The starting design is an antibody Fv directed at a phosphopantetheine-binding protein from Streptomyces, possibly a single domain of it. All structures and binding effects here come from computation, not from laboratory measurement.

Target sequence: MGTAECLEVVLAAASEIFGTKVSAADNFFDLGGNSLVAVQLTAQLEEHLSKEVDNIDLLSAQNFEEFSMRLTE

Starting design: VH: QVQLQESGPGLVKPSETLSVTCTVSGGSVSSGGYLWGWIRQPPGKGLEWIGSIFRGEFTFYNPSLKSRVTISVDTSKNQFSLKLSSVTAADTAVYYCARIDRLRSSPSDHIGTFDFQHWGQGTLVTVSS VL: DIQMTQSPSTLSASVGDSVTITCRASQSVRYGVAWYQQKPGKAPKLLIYKSSNLLSGVPSRFSGSGSGTEFTLTISSLQPDDFATYYCQQDSKSLWTFGQGTKLEIK

In silico complex, binder last:
Amino acid sequence: MGTAECLEVVLAAASEIFGTKVSAADNFFDLGGNSLVAVQLTAQLEEHLSKEVDNIDLLSAQNFEEFSMRLTE
Amino acid sequence: QVQLQESGPGLVKPSETLSVTCTVSGGSVSSGGYLWGWIRQPPGKGLEWIGSIFRGEFTFYNPSLKSRVTISVDTSKNQFSLKLSSVTAADTAVYYCARIDRLRSSPSDHIGTFDFQHWGQGTLVTVSS
Amino acid sequence: DIQMTQSPSTLSASVGDSVTITCRASQSVRYGVAWYQQKPGKAPKLLIYKSSNLLSGVPSRFSGSGSGTEFTLTISSLQPDDFATYYCQQDSKSLWTFGQGTKLEIK
């Protein structure tokens, strides 16, 4: 799965969970992310991507584009 | 320069709760760019990561200890603390606090790694009757 | 969980020797490993991060390499100050795991 495809999956999942359109430049905490949302988002992504998703990669990412790049490494 | 200093009880009785506090100076425990971790080392043995906390809310615990560990932050005192419940002699160790920094191999490395760059001096806690 | 296994557990060498310490991961490590030096009674000191990047102030005789599941720390031309215990560490899966350590002793 390429980086662009991974980003689309991430943004779709985040948009569903936050209830708003999420863009590549958005930051998890700026959208109101918390520990419950982090668990929900990473669990959904693990199921969709069929791979483990490290919570620290989500929480430490400057934005969702950076997070998606970490997922494709 | 950030400095970390552990303070602990020295001696804890079996079955009680071990509590160690790390006082941070030259930086803020509430800074959003760092994690704050606890590592222990039994005498003559290796290092064991216990847990870490990010932004005072997000905790990461060693699965082997998870049921007994709580890490918390006190922003008013610029401290973070470890509680380990139901201790036995196996919990006798030097307890270190550390700041976990995100280190990048180049300015364009947006991934980086998370490594223990700043350590306290350690405090020995002995579990004994 | 990713387990980190170091070899050898103890290594004897003389000043001027070159030595290599190996760290093996039970699964592939995405971001590489860090290496720490620890002297008796002191906290560990970070030497190398992301497998091969030296921290500022670490002597160039220290080098690291590896990827996937096998990583090495090499110390060329050992100095008296280099006799210590060395630990590798990985940080994948929101977990930090140390190897069991390698004690480097003077022969």
């Amino acid at each position: 799965m390429g980086t662009a495809e991974c980003l689309e999956v991430v943004l779709a999942a985040a948009s569903e969970i936050f209830g708003t359109k999420v863009s590549a430049a958005d930051n998890f905490f700026d959208l109101g992310g918390n520990s419950l949302v982090a668990v929900q988002l990473t669990a959904q992504l693990e199921e969709h991507l069929s791979k483990e998703v490290d919570n620290i990669d989500l929480l430490s990412a400057q934005n969702f584009e950076e997070f998606s790049m970490r997922l494709t490494e | 320069q950030v400095q970390l200093q552990e303070s602990g009880p020295g001696l804890v009785k079996p079955s009680e709760t071990l509590s160690v506090t790390c006082t941070v100076s030259g930086g803020s425990v509430s800074s959003g760019g760092y994690l704050w971790g606890w590592i222990r080392q039994p005498p003559g043995k290796g290092l064991e990561w216990i847990g870490s906390i990010f932004r005072g809310e997000f905790t990461f615990y060693n699965p082997s200890l998870k049921s007994r560990v709580t890490i918390s932050v006190d922003t008013s005192k610029n401290q973070f603390s470890l509680k380990l419940s139901s201790v036995t002699a196996a919990d006798t160790a030097v307890y270190y606090c550390a700041r976990i920094d995100r280190l990048r191999s180049s300015p364009s490395d947006h991934i980086g790694t998370f490594d223990f760059q700043h350590w306290g001096q350690g405090t020995l806690v002995t579990v004994s009757s | 969980d990713i387990q980190m296994t170091q070899s050898p557990s103890t290594l004897s060498a003389s000043v001027g020797d070159s030595v290599t310490i190996t760290c093996r991961a039970s699964q592939s490590v995405r971001y590489g490993v860090a290496w720490y030096q620890q002297k008796p009674g002191k906290a560990p000191k970070l030497l190398i991060y992301k497998s091969s990047n030296l921290l500022s102030g670490v002597p160039s005789r220290f080098s690291g390499s590896g990827s996937g599941t096998e990583f090495t720390l090499t110390i060329s031309s050992l100095q008296p100050d280099d006799f210590a215990t060395y630990y590798c560490q990985q940080d994948s899966k929101s977990l930090w795991t140390f190897g069991q350590g390698t004690k480097l002793e003077i022969k």

Numbering is sequential along each chain. The heavy-chain CDR-H2 loop covers target F29, S35 and L59, while CDR-H3 reaches from target I56 and S60 to E66, R70 and E73. The light-chain CDR-L1 and CDR-L3 loops face the target's acidic E52, D54 and D57.

Each trial modifies the best design so far, and only improvements are carried forward. Any residue that a binder residue touches belongs to the target.

## Trial 1

Heavy-chain F114 rests against I56 and S60. Light-chain R30 forms a salt bridge with D57, and light-chain S94 hydrogen-bonds to the I56 backbone. In the model, do F to Y at position 114, R to L at 30 and S to T at 94 tighten or loosen the complex?

Result: They loosen it greatly, and the variant cannot be placed reliably. A lost salt bridge or a crowded I56 could be responsible.

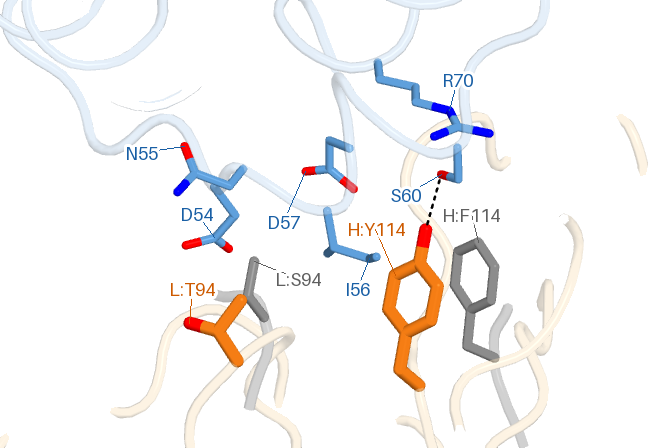
Heavy-chain F to Y at 114 and light-chain S to T at 94 near target I56 and S60, with old side chains gray, new ones orange and target residues blue. The close-ups each come from a single predicted structure, whose polar contacts are dashed; only those that persist from model to model count as bonds in the text.

## Trial 2

Consider heavy-chain R to K at position 55, with light-chain Y to F at 31 and W to Q at 96. R55 touches F29, Y31 hydrogen-bonds to D57, and W96 has no lasting contact. Is predicted binding raised, lowered or preserved?

Result: Roughly preserved, so the starting design stays. K55 still touches F29, F31 lies against R70 and E73, and Q96 makes no lasting contact. Light-chain S94 gains hydrogen bonds to D54, perhaps offsetting the lost bond to D57.

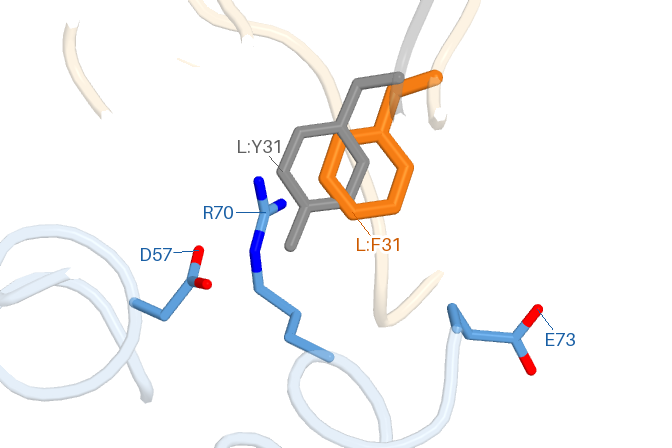
Light-chain Y to F at 31, with target D57, R70 and E73.

## Trial 3

Heavy-chain F60 and F114 both contact I56, and light-chain R30 pairs with D57. Are F to S at position 60, F to W at 114 and R to Y at 30 predicted to favour binding?

Result: No, they are strongly unfavourable, leaving no dependable pose. Shrinking one ring's position and enlarging the other may spoil the fit around I56, and the salt bridge is also forfeited.

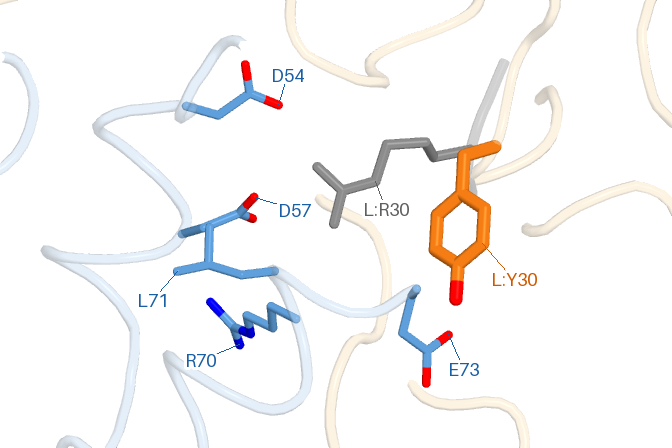
Light-chain R to Y at 30, overlaid on the earlier pose near target D57 and R70.

## Trial 4

Characterise the predicted effect of heavy-chain R to Y at position 102 and I to P at 111, with light-chain S to A at 51. R102 bonds to E66 and the S60 backbone, I111 touches E73 and hydrogen-bonds to R70 through its backbone, and S51 has no regular partner.

Result: Very unfavourable, with the binder's placement uncertain. Tyrosine cannot form the salt bridge, and proline may distort CDR-H3.

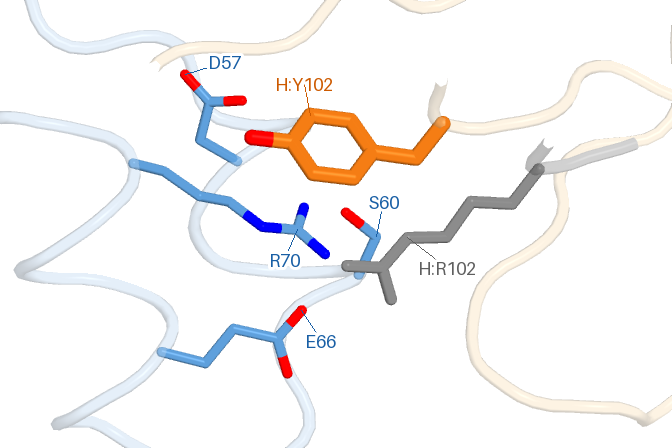
Heavy-chain R to Y at 102, with target S60, E66 and R70.

## Trial 5

Heavy-chain F58 covers F29, N34, S35 and L59, heavy-chain F60 touches I56, and light-chain R30 pairs with D57. After F to M at position 58, F to R at 60 and R to I at 30, is the binder expected to attach better?

Result: No, far less well, and no convincing pose emerges. Removing both rings probably weakens the hydrophobic contact, although the lost light-chain charge may also matter.

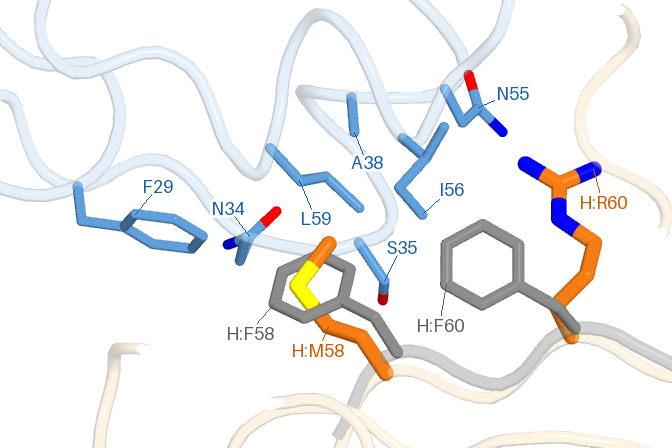
Heavy-chain F to M at 58 and F to R at 60, overlaid on the earlier pose near target F29, I56 and L59.

## Trial 6

Heavy-chain L35 touches I56, light-chain R30 pairs with D57, and light-chain S92 grazes D54. Do L to F at position 35, R to F at 30 and S to T at 92 tighten or loosen the modelled complex?

Result: They loosen it, and the pose is unreliable. Extra bulk beside I56 and the missing salt bridge are both plausible causes.

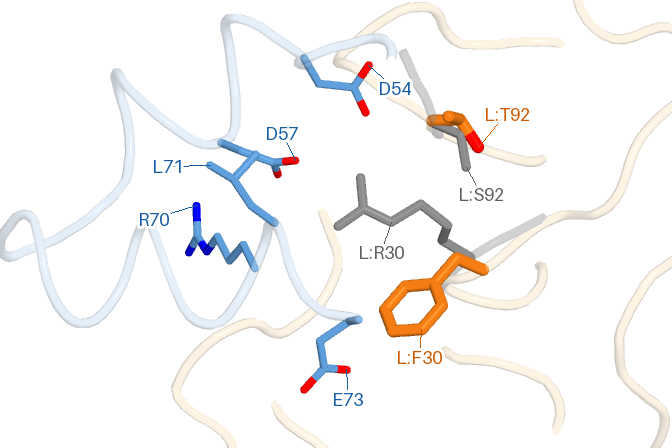
Light-chain R to F at 30 and S to T at 92, overlaid on the earlier pose near target D54 and D57.

## Trial 7

Consider heavy-chain F to W at position 54 and F to P at 58, with light-chain K to L at 93. Both phenylalanines contact F29 and L59, and K93 forms a salt bridge with E52. What happens to predicted binding?

Result: It falls sharply, with no trustworthy pose. Proline may reshape CDR-H2, and leucine cannot complement an acidic partner.

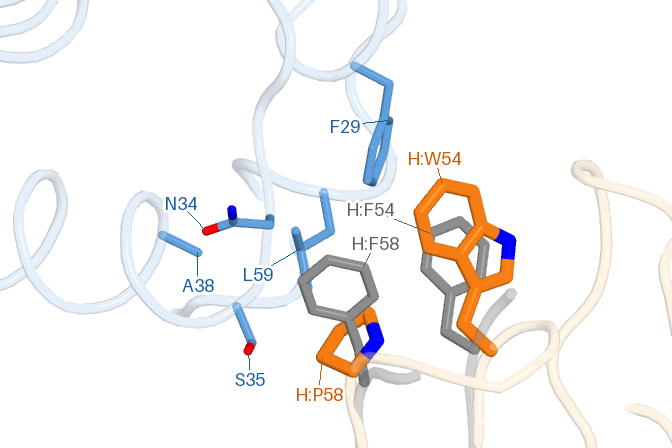
Heavy-chain F to W at 54 and F to P at 58, overlaid on the earlier pose near target F29 and L59.

## Trial 8

Light-chain Y31 hydrogen-bonds to D57, while light-chain D91 has no lasting contact. Are Y to R at position 31 and D to R at 91 favourable in the model?

Result: Yes, and this becomes the best design so far. R31 forms a salt bridge with D57, and R91 with D54 and D57. Light-chain S94 gains a hydrogen bond to D54, while heavy-chain R104 loses E66. Replacing an acid and a neutral ring with positive charges probably suits this acidic patch, though neither substitution is tested alone.

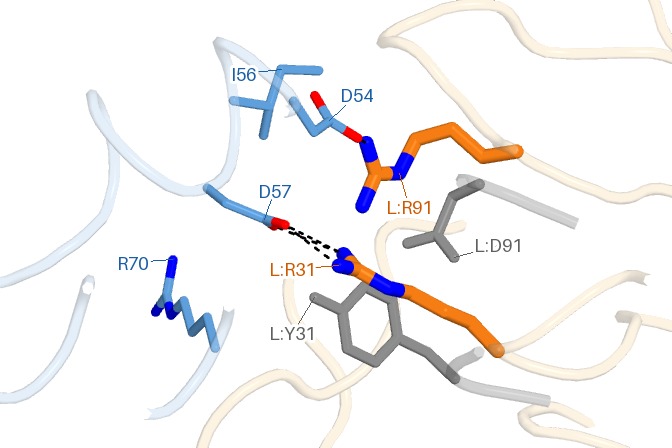
Light-chain Y to R at 31 and D to R at 91, with target D54 and D57.

## Trial 9

Characterise the predicted effect of heavy-chain F to T at position 58 and H to W at 110, with light-chain R to E at 30. F58 covers F29 and L59, H110 touches M69 and R70, and R30 now sits near the like-charged K51.

Result: Binding suffers badly, and the pose is unresolved. Glutamate might suit K51, but it brings negative charge toward an acidic region, while threonine offers much less surface than phenylalanine.

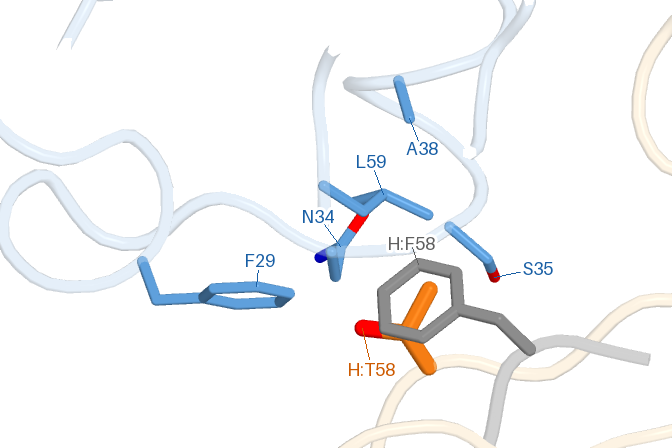
Heavy-chain F to T at 58, with target F29, S35 and L59.

## Trial 10

On the heavy chain, E57 hydrogen-bonds to the S35 backbone, F58 covers the F29 patch, and I111 touches R70 and E73. Is attachment predicted to improve after E to L at position 57, F to L at 58 and I to Y at 111?

Result: No, it is much poorer. L57 exchanges the hydrogen bond for contact with F29, L58 loses N34, and Y111 keeps only E73. Leucine may be a poor stand-in for the flat ring, but these modest contact changes do not fully explain the drop.

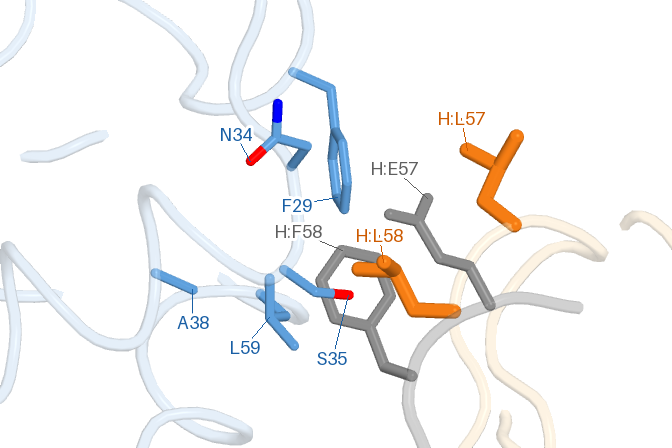
Heavy-chain E to L at 57 and F to L at 58, with target F29, N34 and S35.

## Trial 11

Heavy-chain F54 contacts F29 and L59, and heavy-chain H110 touches M69 and R70. Light-chain S94 hydrogen-bonds to D54 and touches I56. Do F to S at position 54, H to Y at 110 and S to N at 94 tighten or loosen the computed complex?

Result: They loosen it considerably. S54 only brushes L59, Y110 keeps M69 alone, and N94 keeps I56 but loses the bonds to D54. The lost ring and the lost D54 bonds are the likeliest causes.

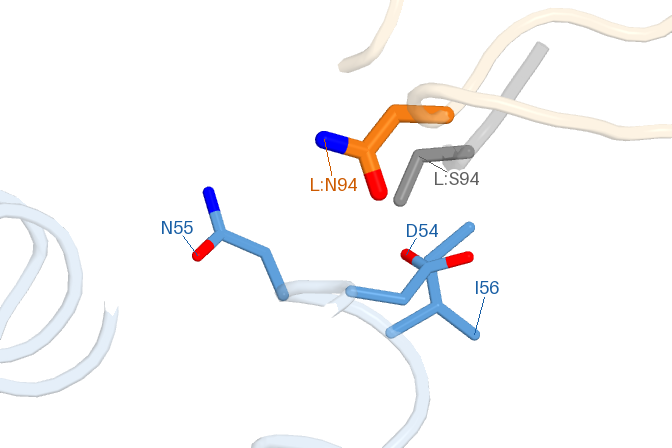
Light-chain S to N at 94, with target D54, N55 and I56.

## Trial 12

Consider heavy-chain F to N at position 58 and F to R at 60, whose rings cover F29, L59 and I56. Do they raise, lower or preserve predicted binding?

Result: They lower it greatly, and no reliable pose remains. With nothing else changed, this suggests that the hydrophobic surface needs at least one of these rings.

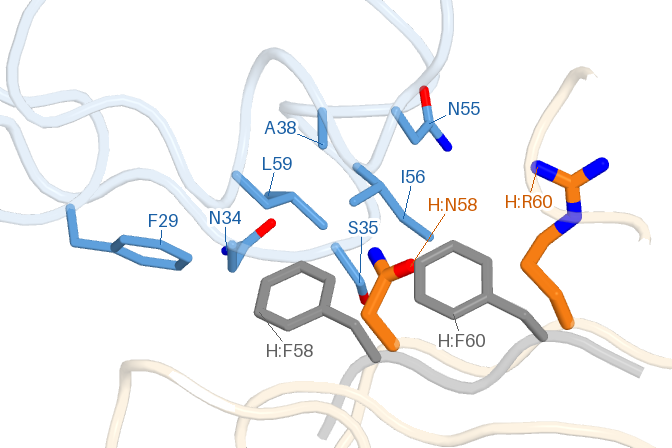
Heavy-chain F to N at 58 and F to R at 60, with target F29, I56 and L59.

## Trial 13

Heavy-chain F58 covers the F29 patch, heavy-chain H110 touches M69 and R70, and light-chain S94 bonds to D54. Does the model favour F to V at position 58, H to L at 110 and S to Y at 94?

Result: No, the set is unfavourable. V58 keeps the same partners and L110 adds E73, but Y94 gives up D54 and I56 and merely skims N55. Tyrosine is probably too large for serine's place.

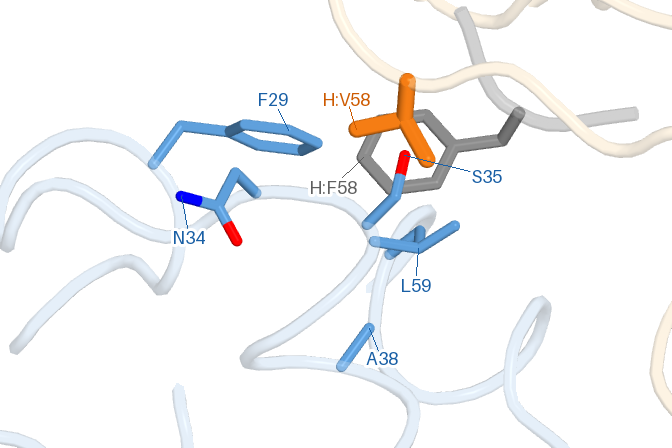
Heavy-chain F to V at 58, with target F29, S35 and L59.

## Trial 14

Characterise the predicted effect of heavy-chain L to P at position 35 and F to D at 54, with light-chain S to F at 94. L35 touches I56, F54 contacts F29 and L59, and S94 bonds to D54.

Result: Strongly unfavourable, with no credible placement. Aspartate puts charge against a nonpolar surface, proline may disturb the backbone, and phenylalanine lacks serine's hydroxyl. Any could contribute.

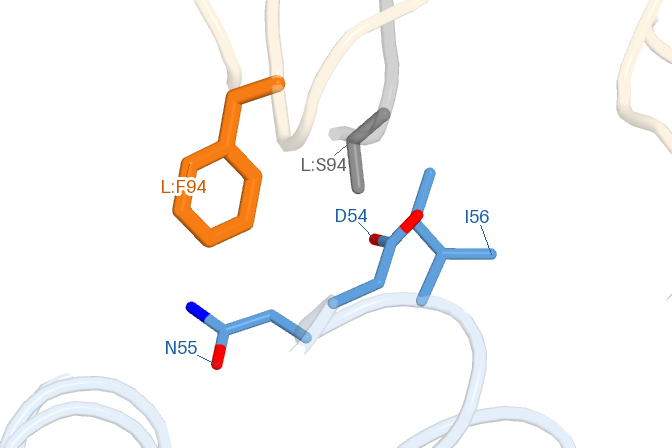
Light-chain S to F at 94, with target D54 and I56.

## Trial 15

Heavy-chain R102 pairs with E66, light-chain R31 with D57, and light-chain R91 with D54 and D57. After R to E at position 102, R to Y at 31 and R to E at 91, is the binder expected to attach better?

Result: No, far less well, and its position is uncertain. The salt bridges cannot form, and the new glutamates are probably repelled by the target's acids.

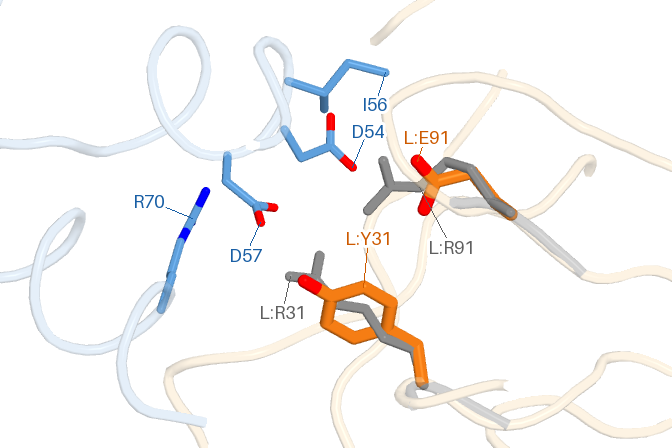
Light-chain R to Y at 31 and R to E at 91, overlaid on the earlier pose near target D54 and D57.

## Trial 16

Heavy-chain D101 has no lasting contact, heavy-chain D109 lies near the like-charged E73, and light-chain K93 now simply leans on E52. Do D to E at position 101, D to S at 109 and K to H at 93 tighten or loosen the modelled complex?

Result: They tighten it, giving a new best design so far. S109 hydrogen-bonds to E73, while E101 stays out of regular contact. H93 hydrogen-bonds to E46 and, through its backbone, to E52 and D54. Light-chain R30 and R31 gain salt bridges with E52. Less repulsion and a richer polar network probably share the credit.

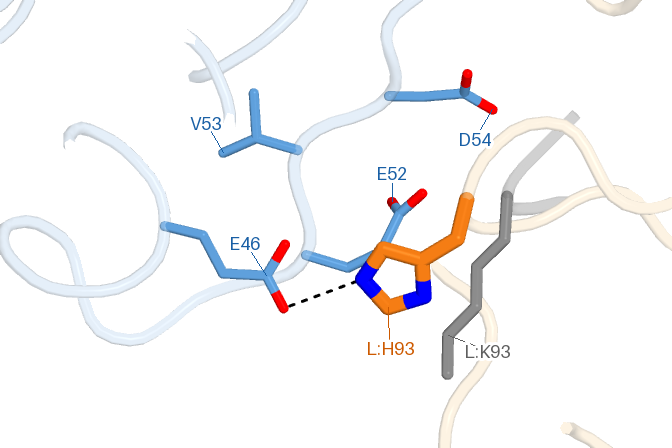
Light-chain K to H at 93, with target E46, E52 and D54.

## Trial 17

Consider light-chain R to L at position 31, R to K at 91 and H to Q at 93. R31 pairs with E52 and D57, R91 with D54 and D57, and H93 bonds to E46, E52 and D54. How does predicted binding respond?

Result: It drops steeply. L31 loses steady contact, K91 keeps only D54, and Q93 keeps only E52. Neither position 31 nor 91 now engages D57, suggesting that a lone lysine cannot replace the arginine pair.

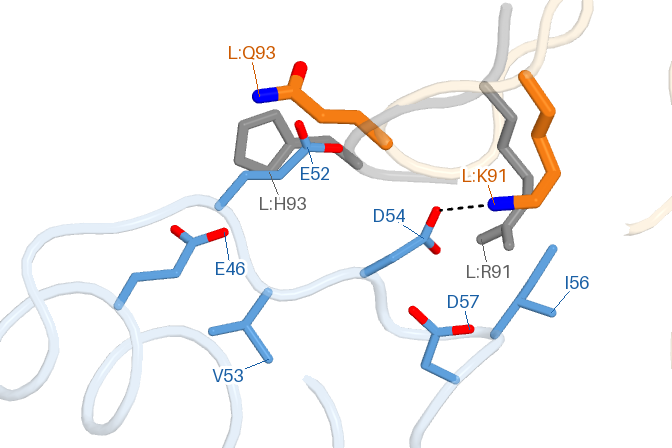
Light-chain R to K at 91 and H to Q at 93, with target E46, E52, D54 and D57.

## Trial 18

Heavy-chain G33 and L103 have no regular partners, while heavy-chain H110 now touches M69 and E73. Are G to K at position 33, L to Y at 103 and H to Y at 110 predicted to be favourable?

Result: Yes, and they are carried forward. None of the new residues touches the target consistently, and heavy-chain F58 loses N34, so the contacts do not explain the gain. Y110 also appears in trial 11, so its own effect is unclear.

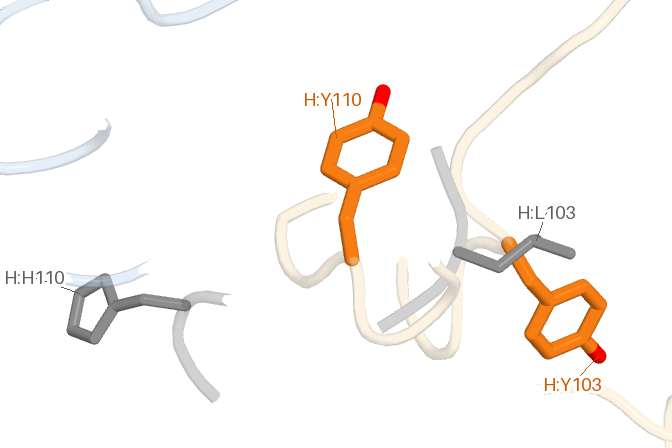
Heavy-chain L to Y at 103 and H to Y at 110, with the old binder overlaid on the new pose and no target residue near enough to draw.

## What the target wants

The overall best design combines the substitutions of trials 8, 16 and 18. It has a confidently modelled interface and is predicted to bind far better than the start.

Final design: VH: QVQLQESGPGLVKPSETLSVTCTVSGGSVSSGKYLWGWIRQPPGKGLEWIGSIFRGEFTFYNPSLKSRVTISVDTSKNQFSLKLSSVTAADTAVYYCARIERYRSSPSSYIGTFDFQHWGQGTLVTVSS VL: DIQMTQSPSTLSASVGDSVTITCRASQSVRRGVAWYQQKPGKAPKLLIYKSSNLLSGVPSRFSGSGSGTEFTLTISSLQPDDFATYYCQQRSHSLWTFGQGTKLEIK

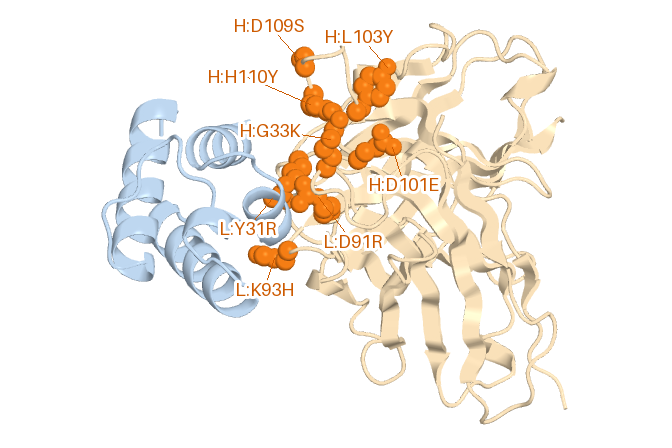
The final complex, with the target pale blue, the binder pale orange and the side chains that differ from the start as orange spheres.

The predictions favour hydrophobic cover for target F29, I56 and L59, supplied by heavy-chain L35, F54, F58, F60 and F114. Every variant altering one of these fares worse, though always with other substitutions present.

Against target E52, D54 and D57, they favour arginines at light-chain positions 30, 31 and 91. Light-chain H93 extends the polar network to target E46, and the small S94 bonds to target D54 while touching I56. Heavy-chain R102 ends up paired with target E73.

The predictions argue against acids facing the target's acids, polar residues or prolines in place of the hydrophobic cover, and larger side chains at light-chain position 94. Because the substitutions come in groups, the evidence for these patterns is stronger than for any single residue.